Reshaping a minibinder against GrpE

The binder covered a largely helical surface of protein GrpE from Pirellulaceae, where leucine, valine and isoleucine side chains lay among polar and charged ones. All structures were modeled rather than measured, so every effect on binding is a prediction.

Target sequence: MNETESQPEDDVDFGDEGNAEAAIDQAHEAADAPETRDEEMIRLRGEVEAADKRVLQAQADAENFRKRLRRDSEDQLKFAALPLVGDILQVRDNLQRAIDAATSDSAAGLRDGVAMVVKQLDDTLAKYGVEPIPADGELFDPNFHEAISQMPHPEVEAGNVAHVAVGGYRMHGRVIRPAQVVVSTGAP

Starting binder: MDEQMLEKFKFMRLIKRLLRAIESSDLDEDWKERLIRDLEILFRLFDRFFAEAEEEEEEEEEEQ

The 64-residue binder had two helices joined by a loop. Each round applied one or more swaps to the incumbent, the best design up to that point.

1. L14V came out behind in the prediction. On the binder's first helix, L14 had rested against target M116 and V117, and the variant could not be placed reliably. Valine is shorter and less suited to helices, either of which may have mattered.

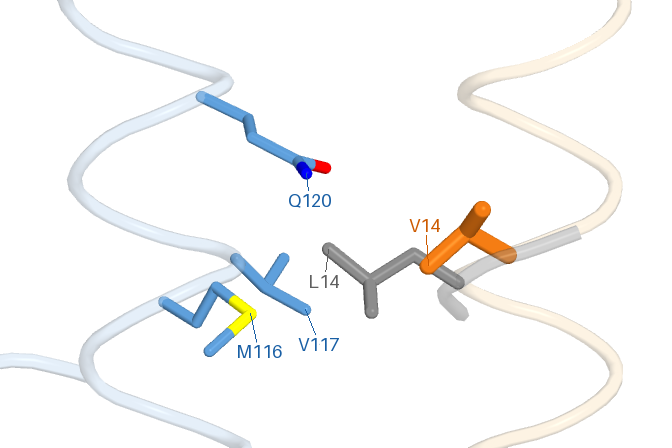
L14V beside target M116, V117 and Q120, with the old side chain gray, the new one orange and target residues blue. Only one of the repeated predictions is pictured each time, with dashes for its possible hydrogen bonds; a bond that most other predictions lack is treated as absent in the text.

2. With E3D + L27I + L35K + F50Y, computed binding went down. Binder E3 had formed a salt bridge with target K127, while loop residue L27 met target S106, A107 and L110. On the second helix, L35 had touched target V114, and F50 target T124 and Y128. No dependable pose remained. Putting a charged lysine against valine was a plausible cause, though it was not tested alone.

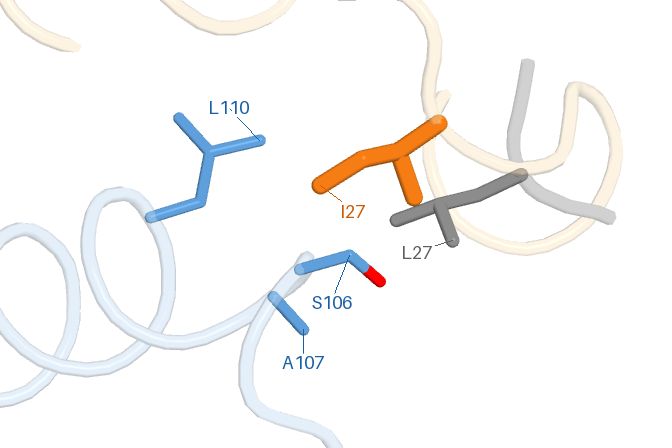
L27I with target S106, A107 and L110.

3. E7L + S25G + I41V + L45F was predicted to be damaging, and the binder's placement became uncertain. Leucine could not reproduce the hydrogen bonds from first-helix E7 to target Q120 and T124, or its salt bridge to K127. Loop residue S25 had only grazed target L110. On the second helix, I41 had covered target V91, and L45 target L84, D87 and I88, so altered packing may also have contributed.

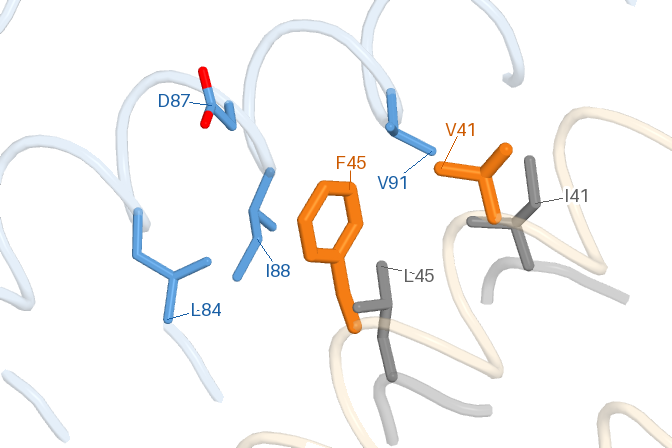
L45F and I41V with target L84, D87, I88 and V91.

4. L42Y lowered computed binding. Midway along the second helix, leucine had nestled against target V91 and L121. Tyrosine gave no convincing complex, perhaps because its ring and hydroxyl were too bulky and polar for that spot.

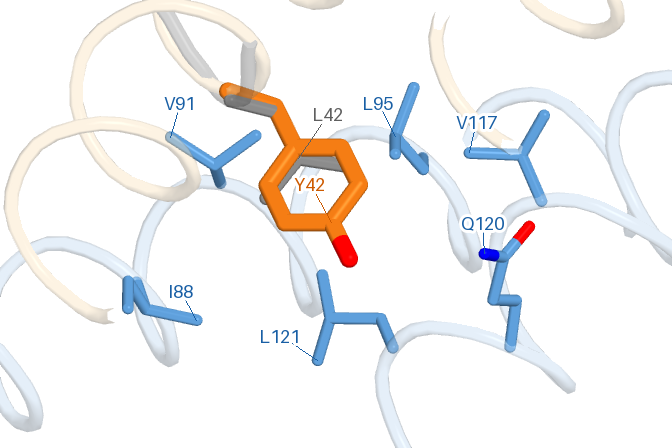
L42Y among target residues including I88, V91, L95 and L121.

5. E7L + I22L + F49Q + E56K fell behind the incumbent in the prediction, without a trustworthy pose. Binder I22 had contacted target L110, and E56 had brushed target L77. Likelier sources of trouble were the loss of E7's polar bonds and the replacement of F49, whose ring had lain against target L84, I88 and Y128, with polar glutamine.

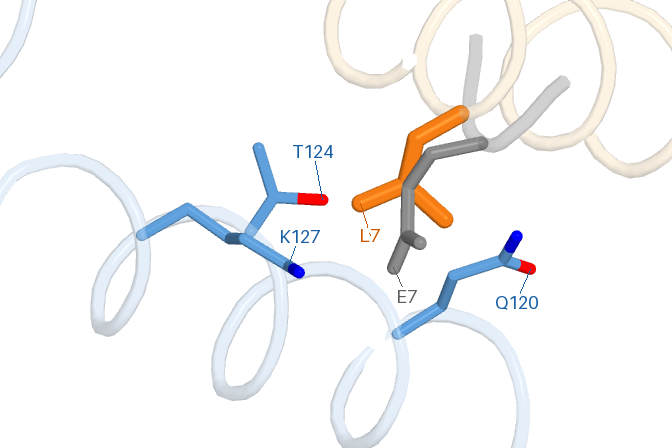
E7L with target Q120, T124 and K127.

6. R48M was predicted to be tolerated, but brought no clear gain and was not kept. Methionine leaned on target L84 from the second helix as arginine had, suggesting that this contact relied on side-chain length more than charge. Elsewhere, binder Q4 lost its packing against target Y128, and binder E7 its hydrogen bond to target Q120.

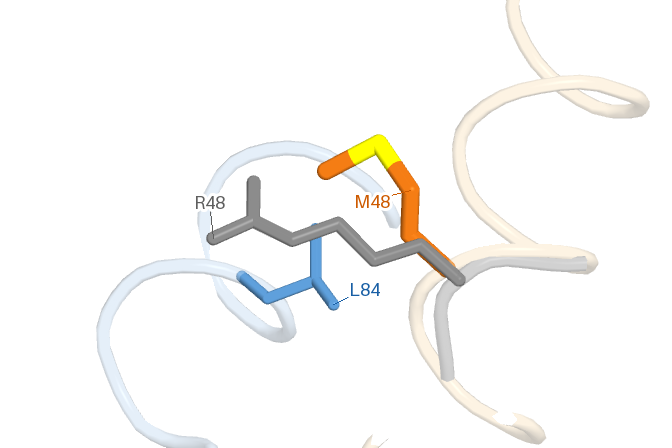
R48M beside target L84.

7. Computed binding dropped with L39A. This second-helix leucine had reached target L95, and the alanine variant had no well-defined placement. A lone methyl group probably left a gap in the hydrophobic packing.

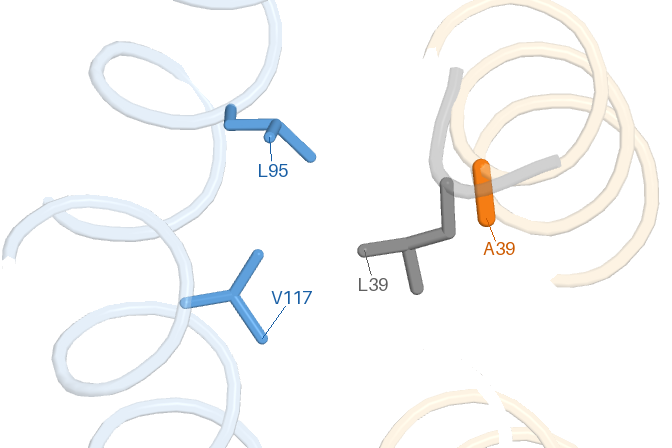
L39A with target L95 and V117.

8. E3T left computed binding about level, and the incumbent stayed. Near the binder's N-terminus, the salt bridge to target K127 disappeared, and threonine found no steady partner. Binder E7 also lost its hydrogen bond to target T124, and binder F50 its contact with target Y128. The E3 salt bridge therefore seemed dispensable.

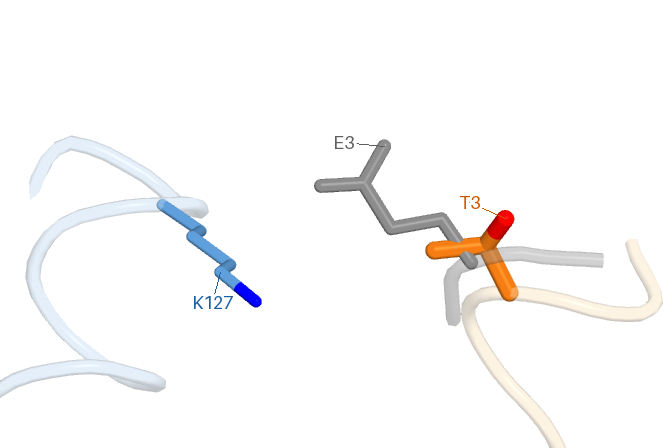
E3T beside target K127.

9. L35Y + L42F + L45N + E56L came out behind in the prediction. The three second-helix leucines had packed against a stretch including target V114, V91 and I88, whereas E56 had hardly met the target. With no reliable pose, crowding by the new rings and the polarity of asparagine both remained possible explanations.

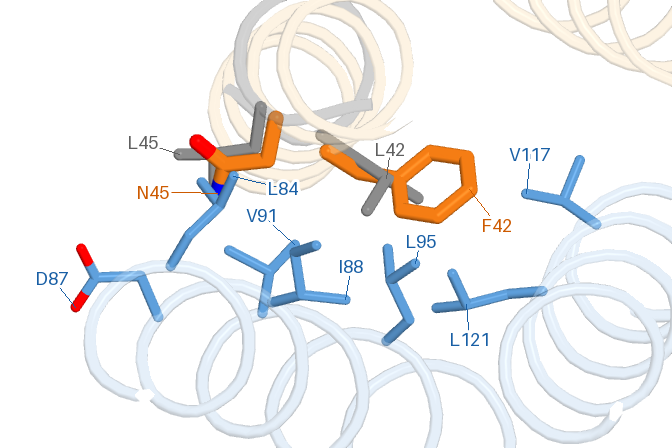
L42F and L45N, laid onto the earlier design's pose, with target residues including L84, I88, V91 and L121.

10. S25I came out roughly even in the prediction and was not carried forward. From the loop, isoleucine packed against target L110, which serine had only skimmed. Binder L35 also gained contact with that leucine, but binder L27 lost it, and binder Q4 stopped packing on target Y128. The gains and losses may have canceled.

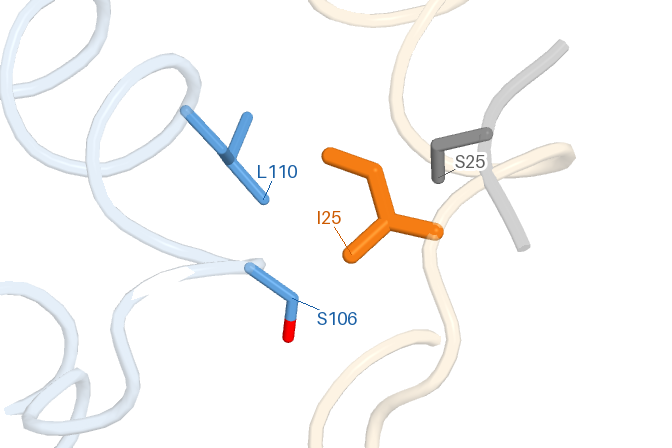
S25I with target S106 and L110.

11. For E3I + S25D + D38T + A53L, computed binding went down. Apart from E3's salt bridge, the original contacts had been faint: binder S25 with target L110, D38 with target V91, N94 and L95, and A53 with target Y128. The variant could not be positioned with confidence, and these contacts did not explain why.

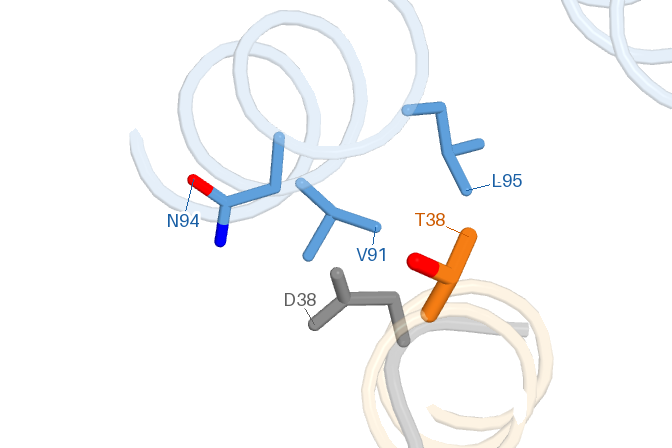
D38T, laid onto the earlier design's pose, with target V91, N94 and L95.

12. F46M sent computed binding up sharply and became the new incumbent. On the second helix, phenylalanine had touched target L121 and T124, whereas methionine kept L121 and reached I88 instead. Its flexible chain may have fitted between these aliphatic residues better than a rigid ring. Nearby, binder F49 gained target L125. The improvement came despite losing the hydrogen bond from binder E7 to target Q120 and the contact of binder F50 with target Y128.

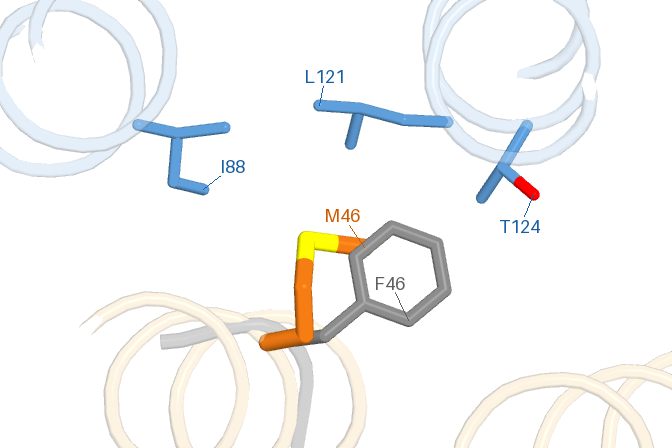
F46M with target I88, L121 and T124.

13. F11N + A21S + I22L + L45P was predicted to be severely damaging, and no credible pose emerged. On the first helix, F11 had covered target V117, Q120 and L121, while A21 grazed and I22 pressed on target L110. Asparagine removed a broad hydrophobic surface, and proline probably disrupted the second helix where L45 had met target L84, D87 and I88. Their separate effects were unknown.

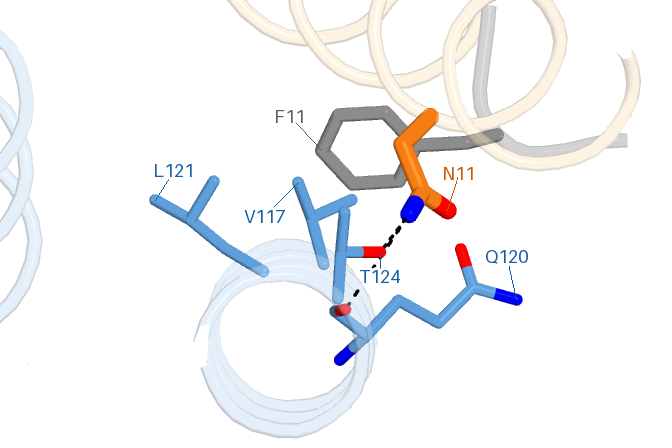
F11N with target V117, Q120, L121 and T124.

14. Q4I + W31Y + A53Q + E63L was predicted to be advantageous, and all four swaps joined F46M in the incumbent. Binder position 4 gave up its hydrogen bond to target Y128, while position 53 kept packing on that ring. Early in the second helix, Y31 traded tryptophan's contacts with target A102 and L110 for packing on A98 and a hydrogen bond to its backbone. At the far end, where E63 had lacked a steady partner, L63 lay against target R70 and hydrogen-bonded to it through the binder's backbone. Binder F49 also gained target A81, and binder E56 and E59 settled against target L77, although binder L27 left target S106. The longer interface may have helped, but no single swap could be credited.

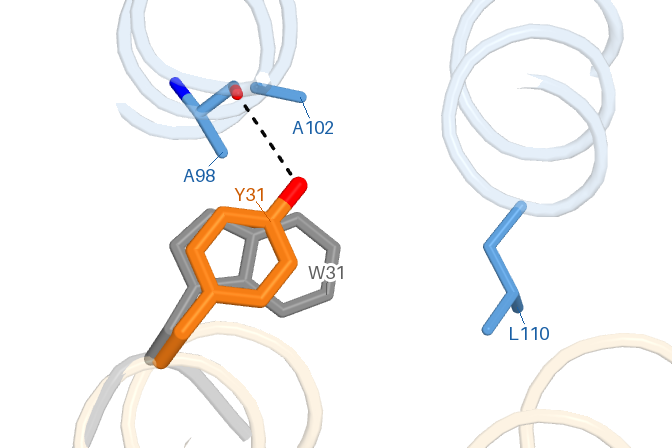
W31Y with target A98, A102 and L110.

15. F50T came out behind the new incumbent in the prediction. The ring had packed on target T124 from the second helix, whereas threonine only brushed T124 and Y128. New contacts from binder I15 to target V117 and binder M46 to target T124 apparently did not make up for the lost bulk.

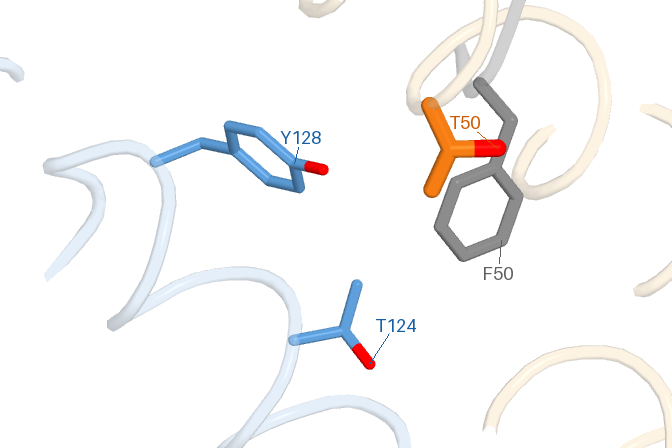
F50T with target T124 and Y128.

16. Computed binding fell steeply with A21I + Y31I + I41W + L45F, leaving the pose unresolved. Isoleucine lacked the hydroxyl that probably linked binder Y31 to target A98. The other swaps added bulk near target L110, V91 and I88, respectively, and may have crowded the interface.

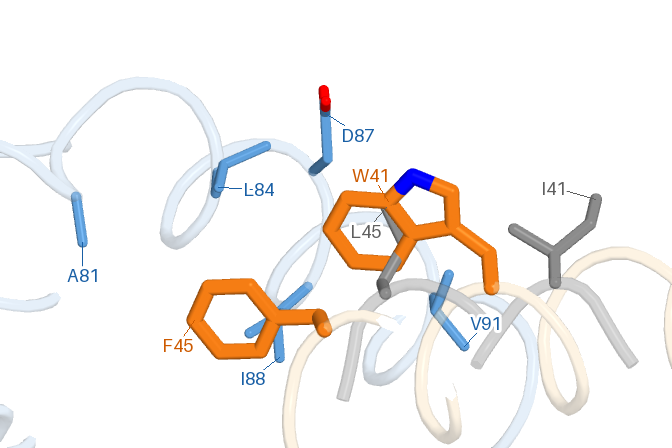
L45F and I41W with target A81, L84, D87, I88 and V91.

The best design was that of round 14, carrying Q4I + W31Y + F46M + A53Q + E63L. It came out far ahead of the start in the prediction, with a confidently modeled interface.

Final binder: MDEIMLEKFKFMRLIKRLLRAIESSDLDEDYKERLIRDLEILFRLMDRFFAEQEEEEEEEEELQ

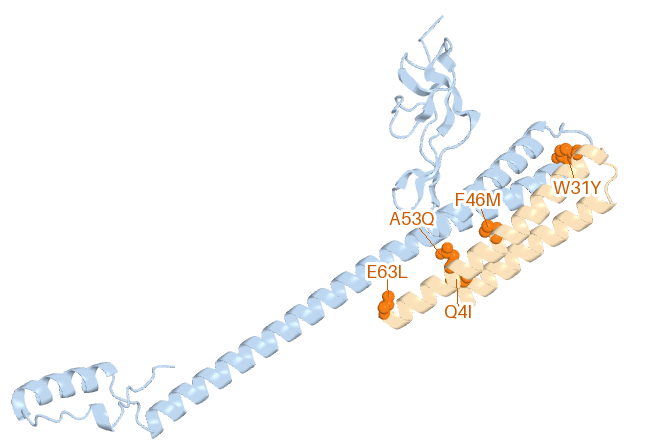
The whole final complex, with the target pale blue, the binder pale orange and side chains that differ from the start as orange spheres.

The predictions favored a closely fitted hydrophobic face. Binder F11, L14, L18, I22 and L27 covered the target from A107 to L121, while binder L35, L39, I41, L42, L45 and F49 continued the packing along the second helix. Single swaps gave the firmest preferences: flexible methionine at 46, facing target I88 and L121, leucine over the alternatives tried at 14, 39 and 42, and phenylalanine over threonine at 50.

Around that face, the favored design had polar links from binder E7 to target K127 and Y128, Y31 to target A98, and D38 to target N94, and it extended to target L77 and R70, although none of these features was tested alone. Binder positions 3, 25 and 48 tolerated the single swaps tried. The predictions argued against shrinking residues 14, 39 or 50, against aromatic rings at 42 or 46 and, less certainly, against charge, polar side chains or proline within the hydrophobic face.